Mutating a nanobody against a Burkholderiales zinc ribbon domain-containing protein

The target, a zinc ribbon domain-containing protein from Burkholderiales: MAVGIAAVVSCMGGESKPGASEKTPEQLAAEEAACKADLQCWGDKNLIRATFACVPEVERQAKYSHKWIDGTLEPKFERFRWANKEHSVLTYLGDKVQFQNGFGAYQNVSYQCDYDPVAGKVLAVRTAAGRL

The starting nanobody, numbered sequentially like the target rather than by an antibody scheme: QVQLQESGGGLVQSGGSLRLSCAASRNIFSKYAAGWYRQAPGNQRELVASIFPDGFTLYVDSVKGRFTISRDIAENTVYLQMNSLNPEDTAVYYCKGGEQVGDEFRRYWGKGTQVTVSS

All structures and all changes in binding described here are computed, not measured.

1. Should E104D be considered a gain-of-binding variant of the starting design? Yes, it is predicted to gain binding. In the nanobody's CDR3, Glu104 forms salt bridges with target Arg79 and Arg81, while the shorter Asp keeps only the one to Arg81. The pose shifts, and binder Asp103 leaves Arg81, but binder Ala33 gains a backbone hydrogen bond to target Gln40, Lys96 pairs with target Asp44, and Arg107 meets target Leu47. The benefit probably comes from this reseating. E104D is carried forward as the running best.

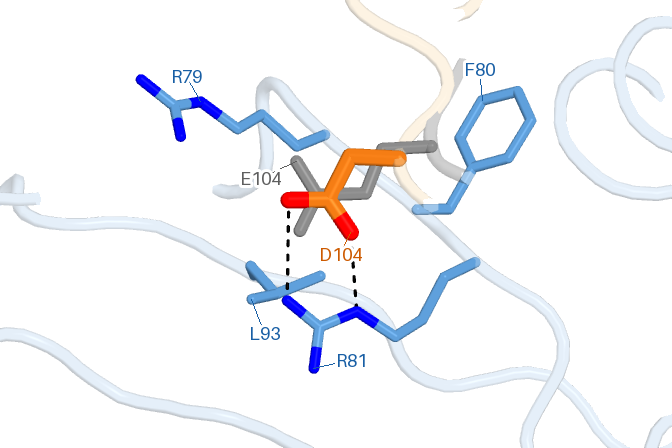
E104D near target Arg79, Phe80 and Arg81, with the old side chain gray, the new one orange and target residues blue. Dashes in these pictures mark polar contacts in a single prediction; the text follows the consensus of the predictions, so the two can differ.

2. What happens to binding in the Y32R/P53I/F56W variant? It likely falls far below that of the running best. Before the change, CDR1 Tyr32 grazes target Gln40, CDR2 Pro53 has no steady partner, and CDR2 Phe56 rests against target Ile5. Afterward, the nanobody cannot be placed reliably. Added charge, an altered loop shape or a larger ring could each be responsible, and this trial cannot separate them.

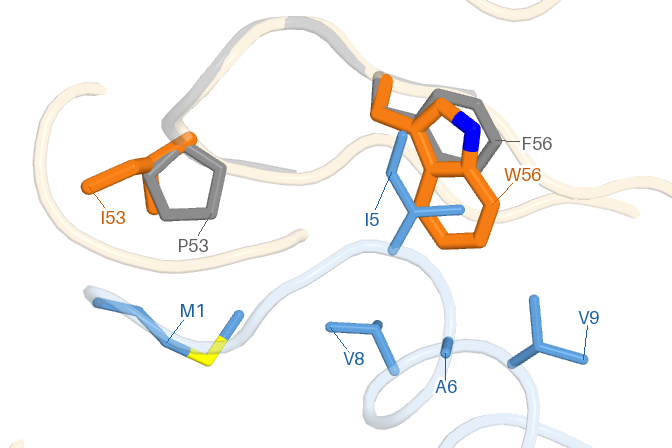
F56W and P53I, overlaid on the earlier pose, near target Ile5, Ala6, Val8 and Val9.

3. Is binding to the target diminished in the R106E variant? Yes, it is predicted to be greatly diminished. CDR3 Arg106 lies against target Arg79, so replacing a like charge with an opposite one looks attractive on paper. Yet the Glu variant has no dependable binding pose. The contacts do not explain this, although a new acid may sit poorly near target Glu78.

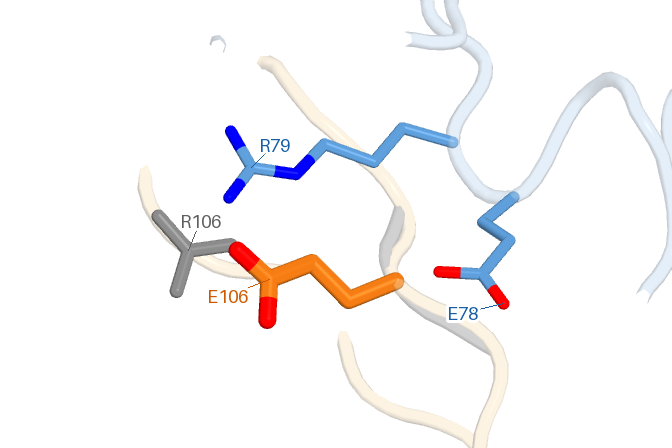
R106E beside target Glu78 and Arg79.

4. How, does V101D/D104E change binding to the target? It erodes predicted binding. CDR3 position 101 has no steady contact as either Val or Asp. The restored Glu104 again bridges target Arg79 and Arg81, while binder Gln100 loses its contact with target Leu39. The result agrees with the earlier preference for Asp104, though Asp101 may share the blame. An extra salt bridge does not guarantee a better design.

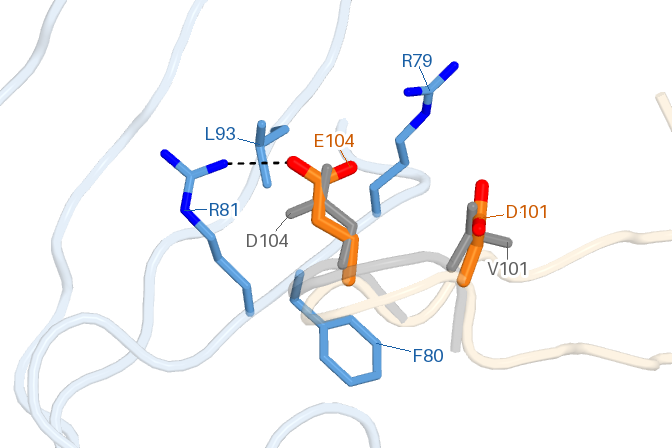
D104E and V101D, with target Arg79, Phe80 and Arg81.

5. Could K96T/D104S weaken the interaction with the target? Yes, it likely weakens it severely. Both CDR3 mutations remove a salt bridge: Thr96 has no steady partner where Lys reached target Asp44, and Ser104 only skims target Leu39, Phe80 and Arg81. In the shifted pose, binder Trp109 gains target Pro75, but Gln100 loses Leu39 and Arg107 loses Leu47 and Phe80. The two charge pairs plausibly hold the loop in place, though their separate contributions are unknown.

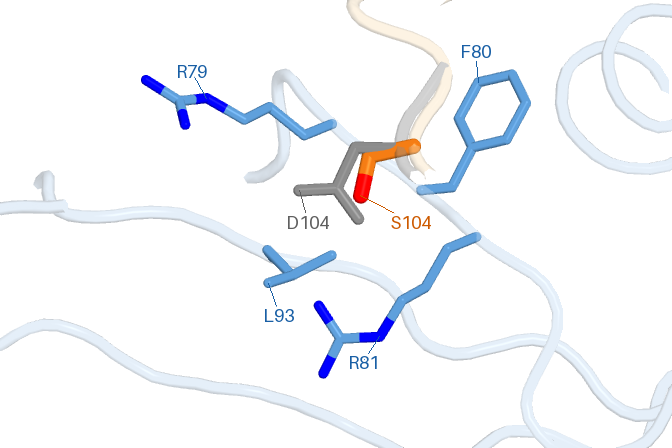
D104S near target Arg79, Phe80 and Arg81.

6. Does S50D/F105D count as a gain-of-binding variant? No, the prediction is a large loss, with no trustworthy pose. CDR2 Ser50 only brushes target Met12. CDR3 Phe105, however, nestles against target Leu39, Gln40 and Phe80 and shares a backbone hydrogen bond with Phe80. A small, charged Asp is probably a poor substitute for a ring in that largely nonpolar spot, but Asp50 could also be harmful.

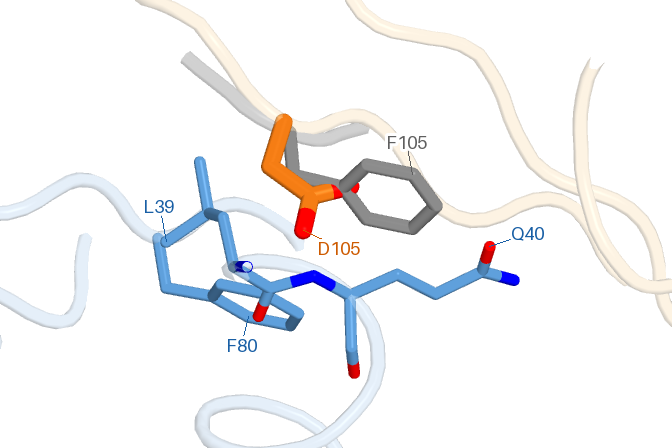
F105D, overlaid on the earlier pose, with target Leu39, Gln40 and Phe80.

7. What happens to binding in the D104Y variant? It likely drops sharply. Tyr removes the charge that pairs CDR3 Asp104 with target Arg81 and puts a bulky ring in its place, and the model no longer settles on a convincing complex. Because this mutation stands alone, it shows that position 104 is sensitive, whether through charge, size or both.

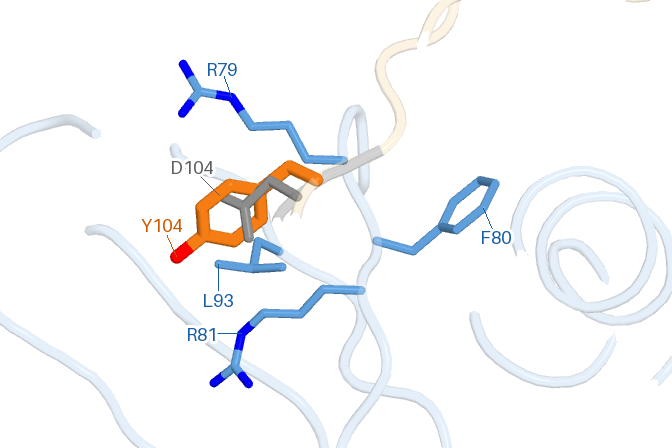
D104Y near target Arg79, Phe80 and Arg81.

8. Is binding diminished in the F52Y/D104N variant? Yes, markedly so in the prediction. The pose shifts, and CDR2 residue 52 goes from touching target Val8 and Met12 to touching Val3 and Val8. Asn104 still lies against target Arg81, but offers a hydrogen bond in place of the salt bridge. Since Asn is nearly the size of Asp, lost charge is a reasonable suspect, although this trial alone cannot clear Tyr52.

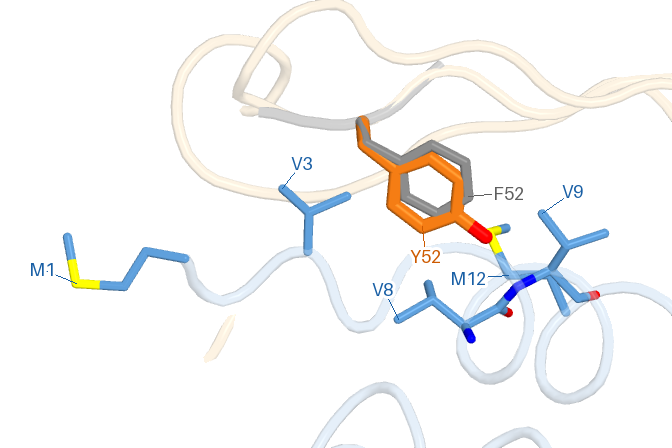
F52Y among target Val3, Val8 and Met12.

9. How does F52Y alone change binding to the target? It leaves predicted binding about as is. The pose shifts and Tyr52 keeps no steady contact, so the contacts of Phe52 with target Val8 and Met12 seem dispensable. This also points to D104N as the main source of the loss in trial 8. With no clear gain, the running best keeps Phe52.

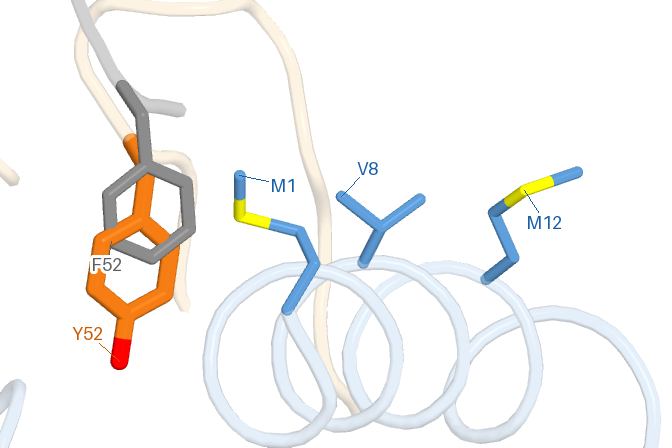
F52Y with target Met1, Val8 and Met12.

10. Could P53V/Q100N weaken the interaction with the target? Yes, it likely weakens it. CDR2 position 53 has no steady partner before or after. In CDR3, Gln100 rests on target Leu39, which the shorter Asn hardly reaches in the shifted pose. Either that reduced reach or the loss of proline's constraint on CDR2 might account for the decline.

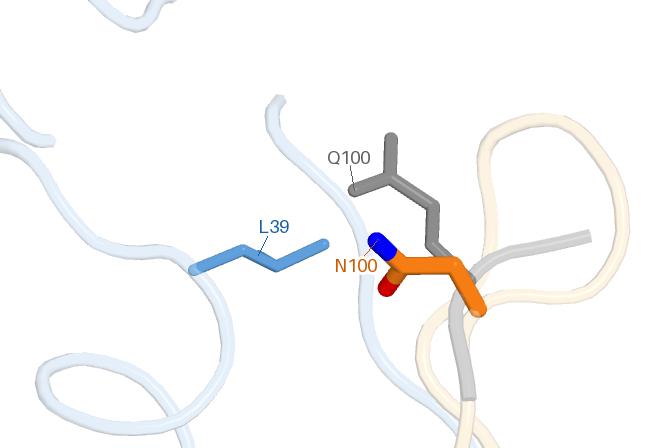
Q100N beside target Leu39.

11. Should S50E be considered a gain-of-binding variant? No, it is predicted to lose much of its binding. CDR2 Ser50 makes only glancing contact with target Met12, yet with Glu there the nanobody finds no reliable placement. A small residue can matter for the room it leaves: a longer, charged side chain may be hard to accommodate beside nonpolar target residues. Both variants with an acid at 50 fare badly.

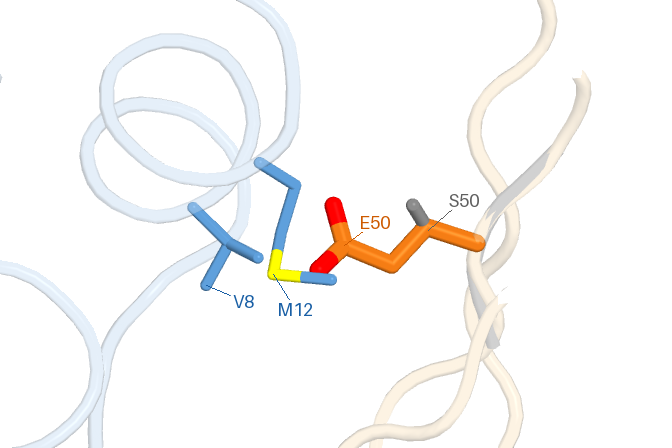
S50E, overlaid on the earlier pose, near target Val8 and Met12.

12. What happens to binding in the D104N/F105G variant? It likely goes down steeply, and the pose becomes uncertain. These neighboring CDR3 mutations remove both the charge facing target Arg81 and the ring lying against target Leu39, Gln40 and Phe80. Gly can still make backbone hydrogen bonds, but its flexibility may loosen the pairing with Phe80. Asn104 is already suspect, so the cost of Gly105 cannot be read separately.

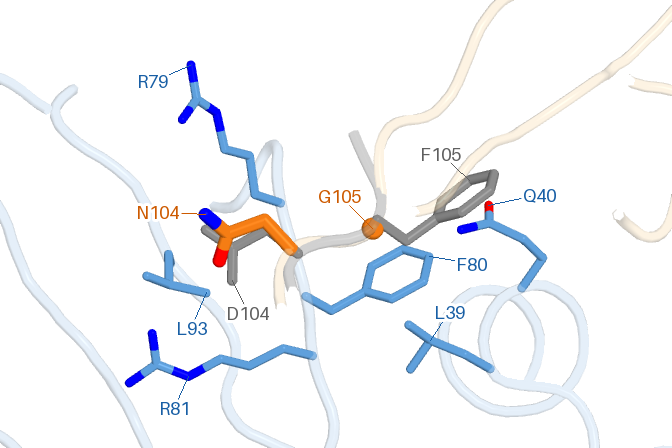
F105G and D104N, with target Leu39, Gln40, Phe80 and Arg81.

13. Is binding to the target diminished in the F52E variant? Yes, the model indicates a heavy loss and gives no credible pose. CDR2 Phe52 touches target Val8 and Met12, but Tyr gave up those contacts at no clear cost. The trouble therefore seems to be the added acid more than the missing contacts. It may be unwelcome near nonpolar residues, or near target Glu15, which Phe52 touches in the starting design.

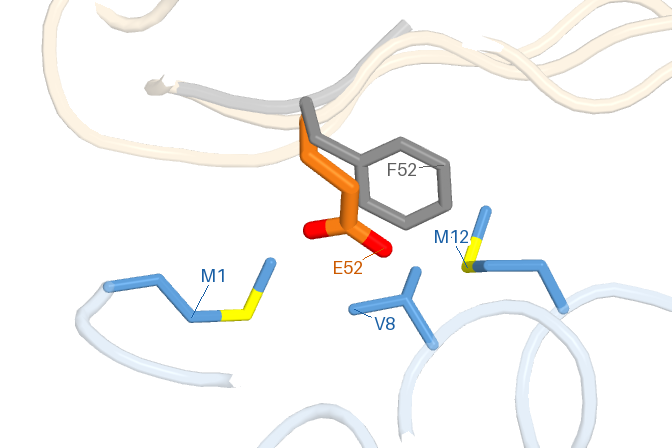
F52E, overlaid on the earlier pose, near target Met1, Val8 and Met12.

14. How does F105S change binding to the target? It badly erodes predicted binding, leaving no well-defined complex. This trial isolates CDR3 position 105. Ser could in principle keep the backbone hydrogen bond with target Phe80, but it is too small and polar to cover Leu39, Gln40 and Phe80 as the ring does. The Phe side chain thus appears to be an anchor, consistent with the Asp and Gly variants.

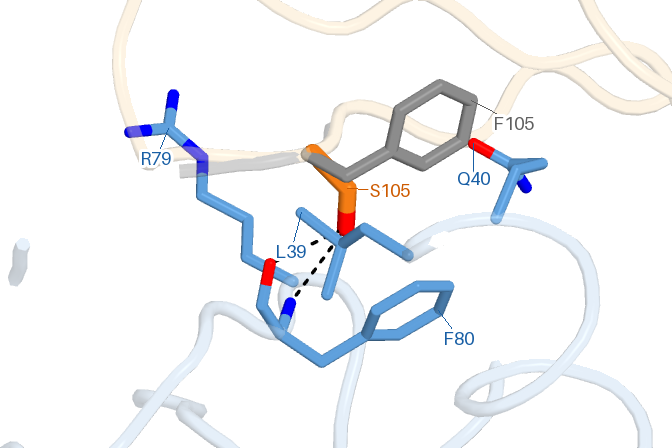
F105S near target Leu39, Gln40 and Phe80.

15. Could Y32K/R107F weaken the interaction with the target? Unlikely; it should strengthen it greatly. CDR1 Lys32 grazes target Gln40 just as Tyr did. In CDR3, Phe107 gives up the salt bridge that Arg made with target Asp44, but keeps the backbone hydrogen bond to Glu78 and the contacts with Leu47 and Phe80. It also lies against target Phe77, Glu78 and Arg79. The pose shifts, and binder Gln100 leaves Leu39. A ring filling this largely hydrophobic patch is the likeliest explanation, though neither mutation is tested alone. Both join E104D in the running best.

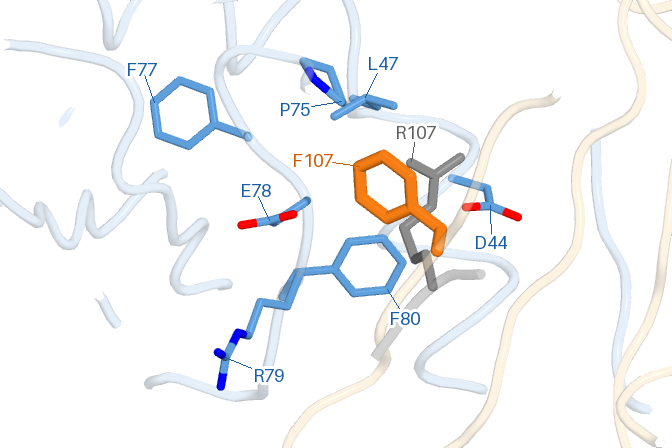
R107F among target Asp44, Leu47, Phe77, Glu78, Arg79 and Phe80.

16. Does T57G/D104P/F105S count as a gain-of-binding variant? No, it is expected to bind far more weakly, and no pose is convincing. CDR2 Thr57 has no steady contact to lose. In the running best, however, Asp104 bridges both target Arg79 and Arg81, and Phe105 still lies against Leu39, Gln40 and Phe80. Pro removes the charge and restricts the backbone, while Ser repeats a mutation already damaging by itself. Phe107 apparently cannot make up for this combination.

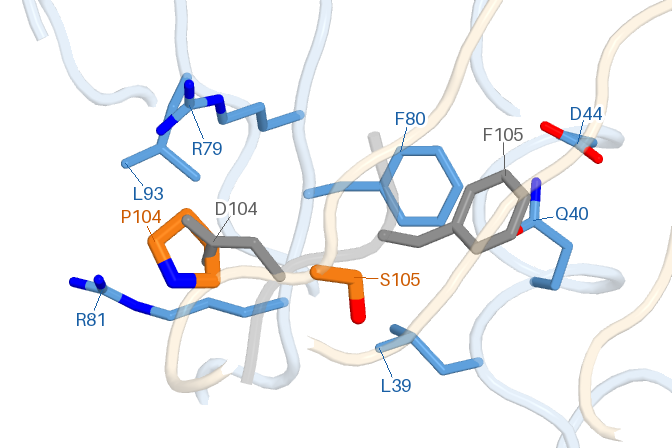
F105S and D104P, with target Leu39, Gln40, Arg79, Phe80 and Arg81.

17. What happens to binding in the F52G/F56S/L58K variant? It likely goes up. By now, CDR2 Phe52 and Phe56 have no steady target contacts, and Leu58 touches target Ser10. None of the three replacements has a steady partner, so the contacts do not explain the gain. The pose shifts, and trimming unused bulk may let the nanobody settle better, but no single mutation can be credited. All three enter the running best.

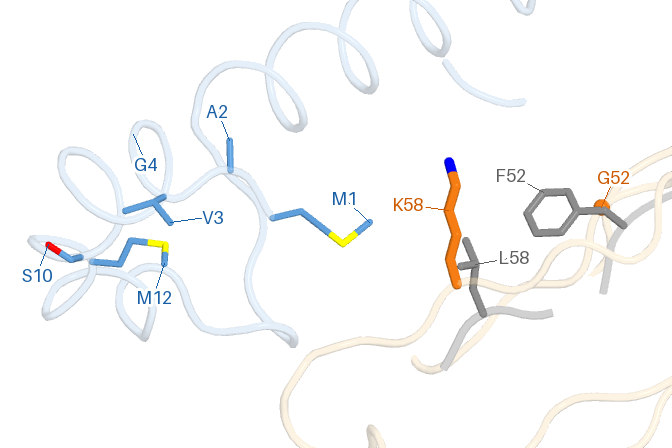
F52G and L58K, with target Met1, Val3, Ser10 and Met12.

18. Is binding to the target diminished in the R106Y variant? No, predicted binding is essentially undiminished. CDR3 Tyr106 lies against target Arg79 as Arg did, and replaces the close like charges with a hydrogen bond. Binder Asp104 gains packing against target Arg81, while framework Trp109 loses target Pro75, so the changes may cancel. Position 106 evidently needs no positive charge, despite the poor result with Glu. The running best keeps Arg106.

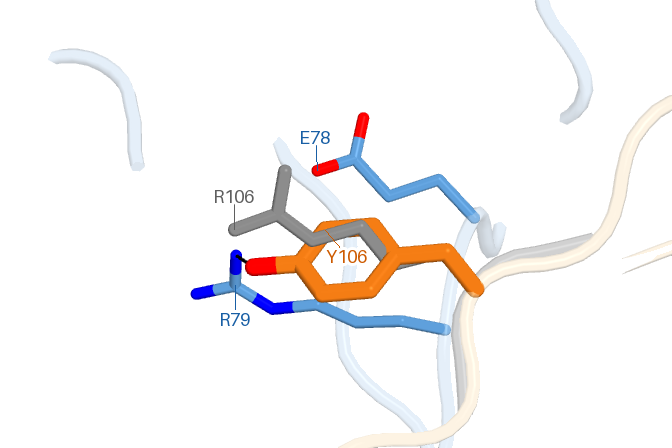
R106Y beside target Glu78 and Arg79.

The best design overall comes from trial 17 and carries Y32K/F52G/F56S/L58K/E104D/R107F. It is predicted to bind far better than the starting nanobody, with a confidently modelled interface.

Its sequence: QVQLQESGGGLVQSGGSLRLSCAASRNIFSKKAAGWYRQAPGNQRELVASIGPDGSTKYVDSVKGRFTISRDIAENTVYLQMNSLNPEDTAVYYCKGGEQVGDDFRFYWGKGTQVTVSS

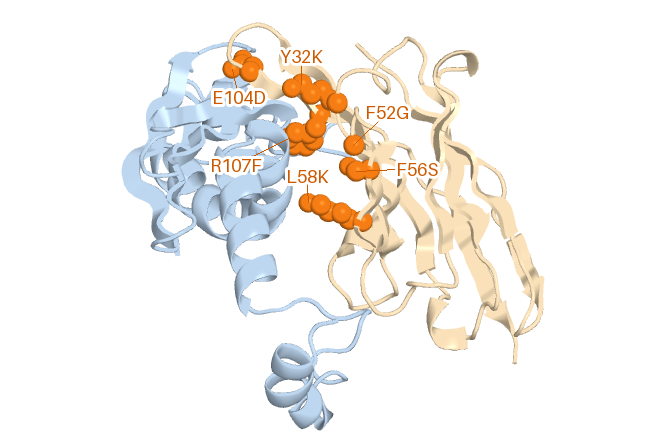
The final complex, with the target pale blue, the nanobody pale orange and the side chains that differ from the start as orange spheres.

What does this target want from a binder? The predictions favor a CDR3 that runs along the target strand from Glu78 to Arg81, with backbone hydrogen bonds from binder residue 105 to Phe80 and from 107 to Glu78. They favor Phe at 105, against target Leu39, Gln40 and Phe80, and Phe at 107, against Leu47, Phe77 and Phe80, although the latter is only tested together with Lys32.

Charge pairs flank these rings. The preferred residue at 104 is a short acid, Asp, facing target Arg79 and Arg81, and Lys96 is worth keeping opposite target Asp44. Position 106 accepts Arg or Tyr against Arg79. Around this core, binder Ala33 makes a backbone hydrogen bond to target Gln40, and framework Trp109 and Lys111 rest on target Pro75 and Leu73. CDR2 makes no steady contact in the final model and can do without its rings at 52 and 56.

The predictions argue against neutral residues at 104, small or polar residues at 105, and acids at 50, 52 or 106, even where a nearby target arginine seems to invite one.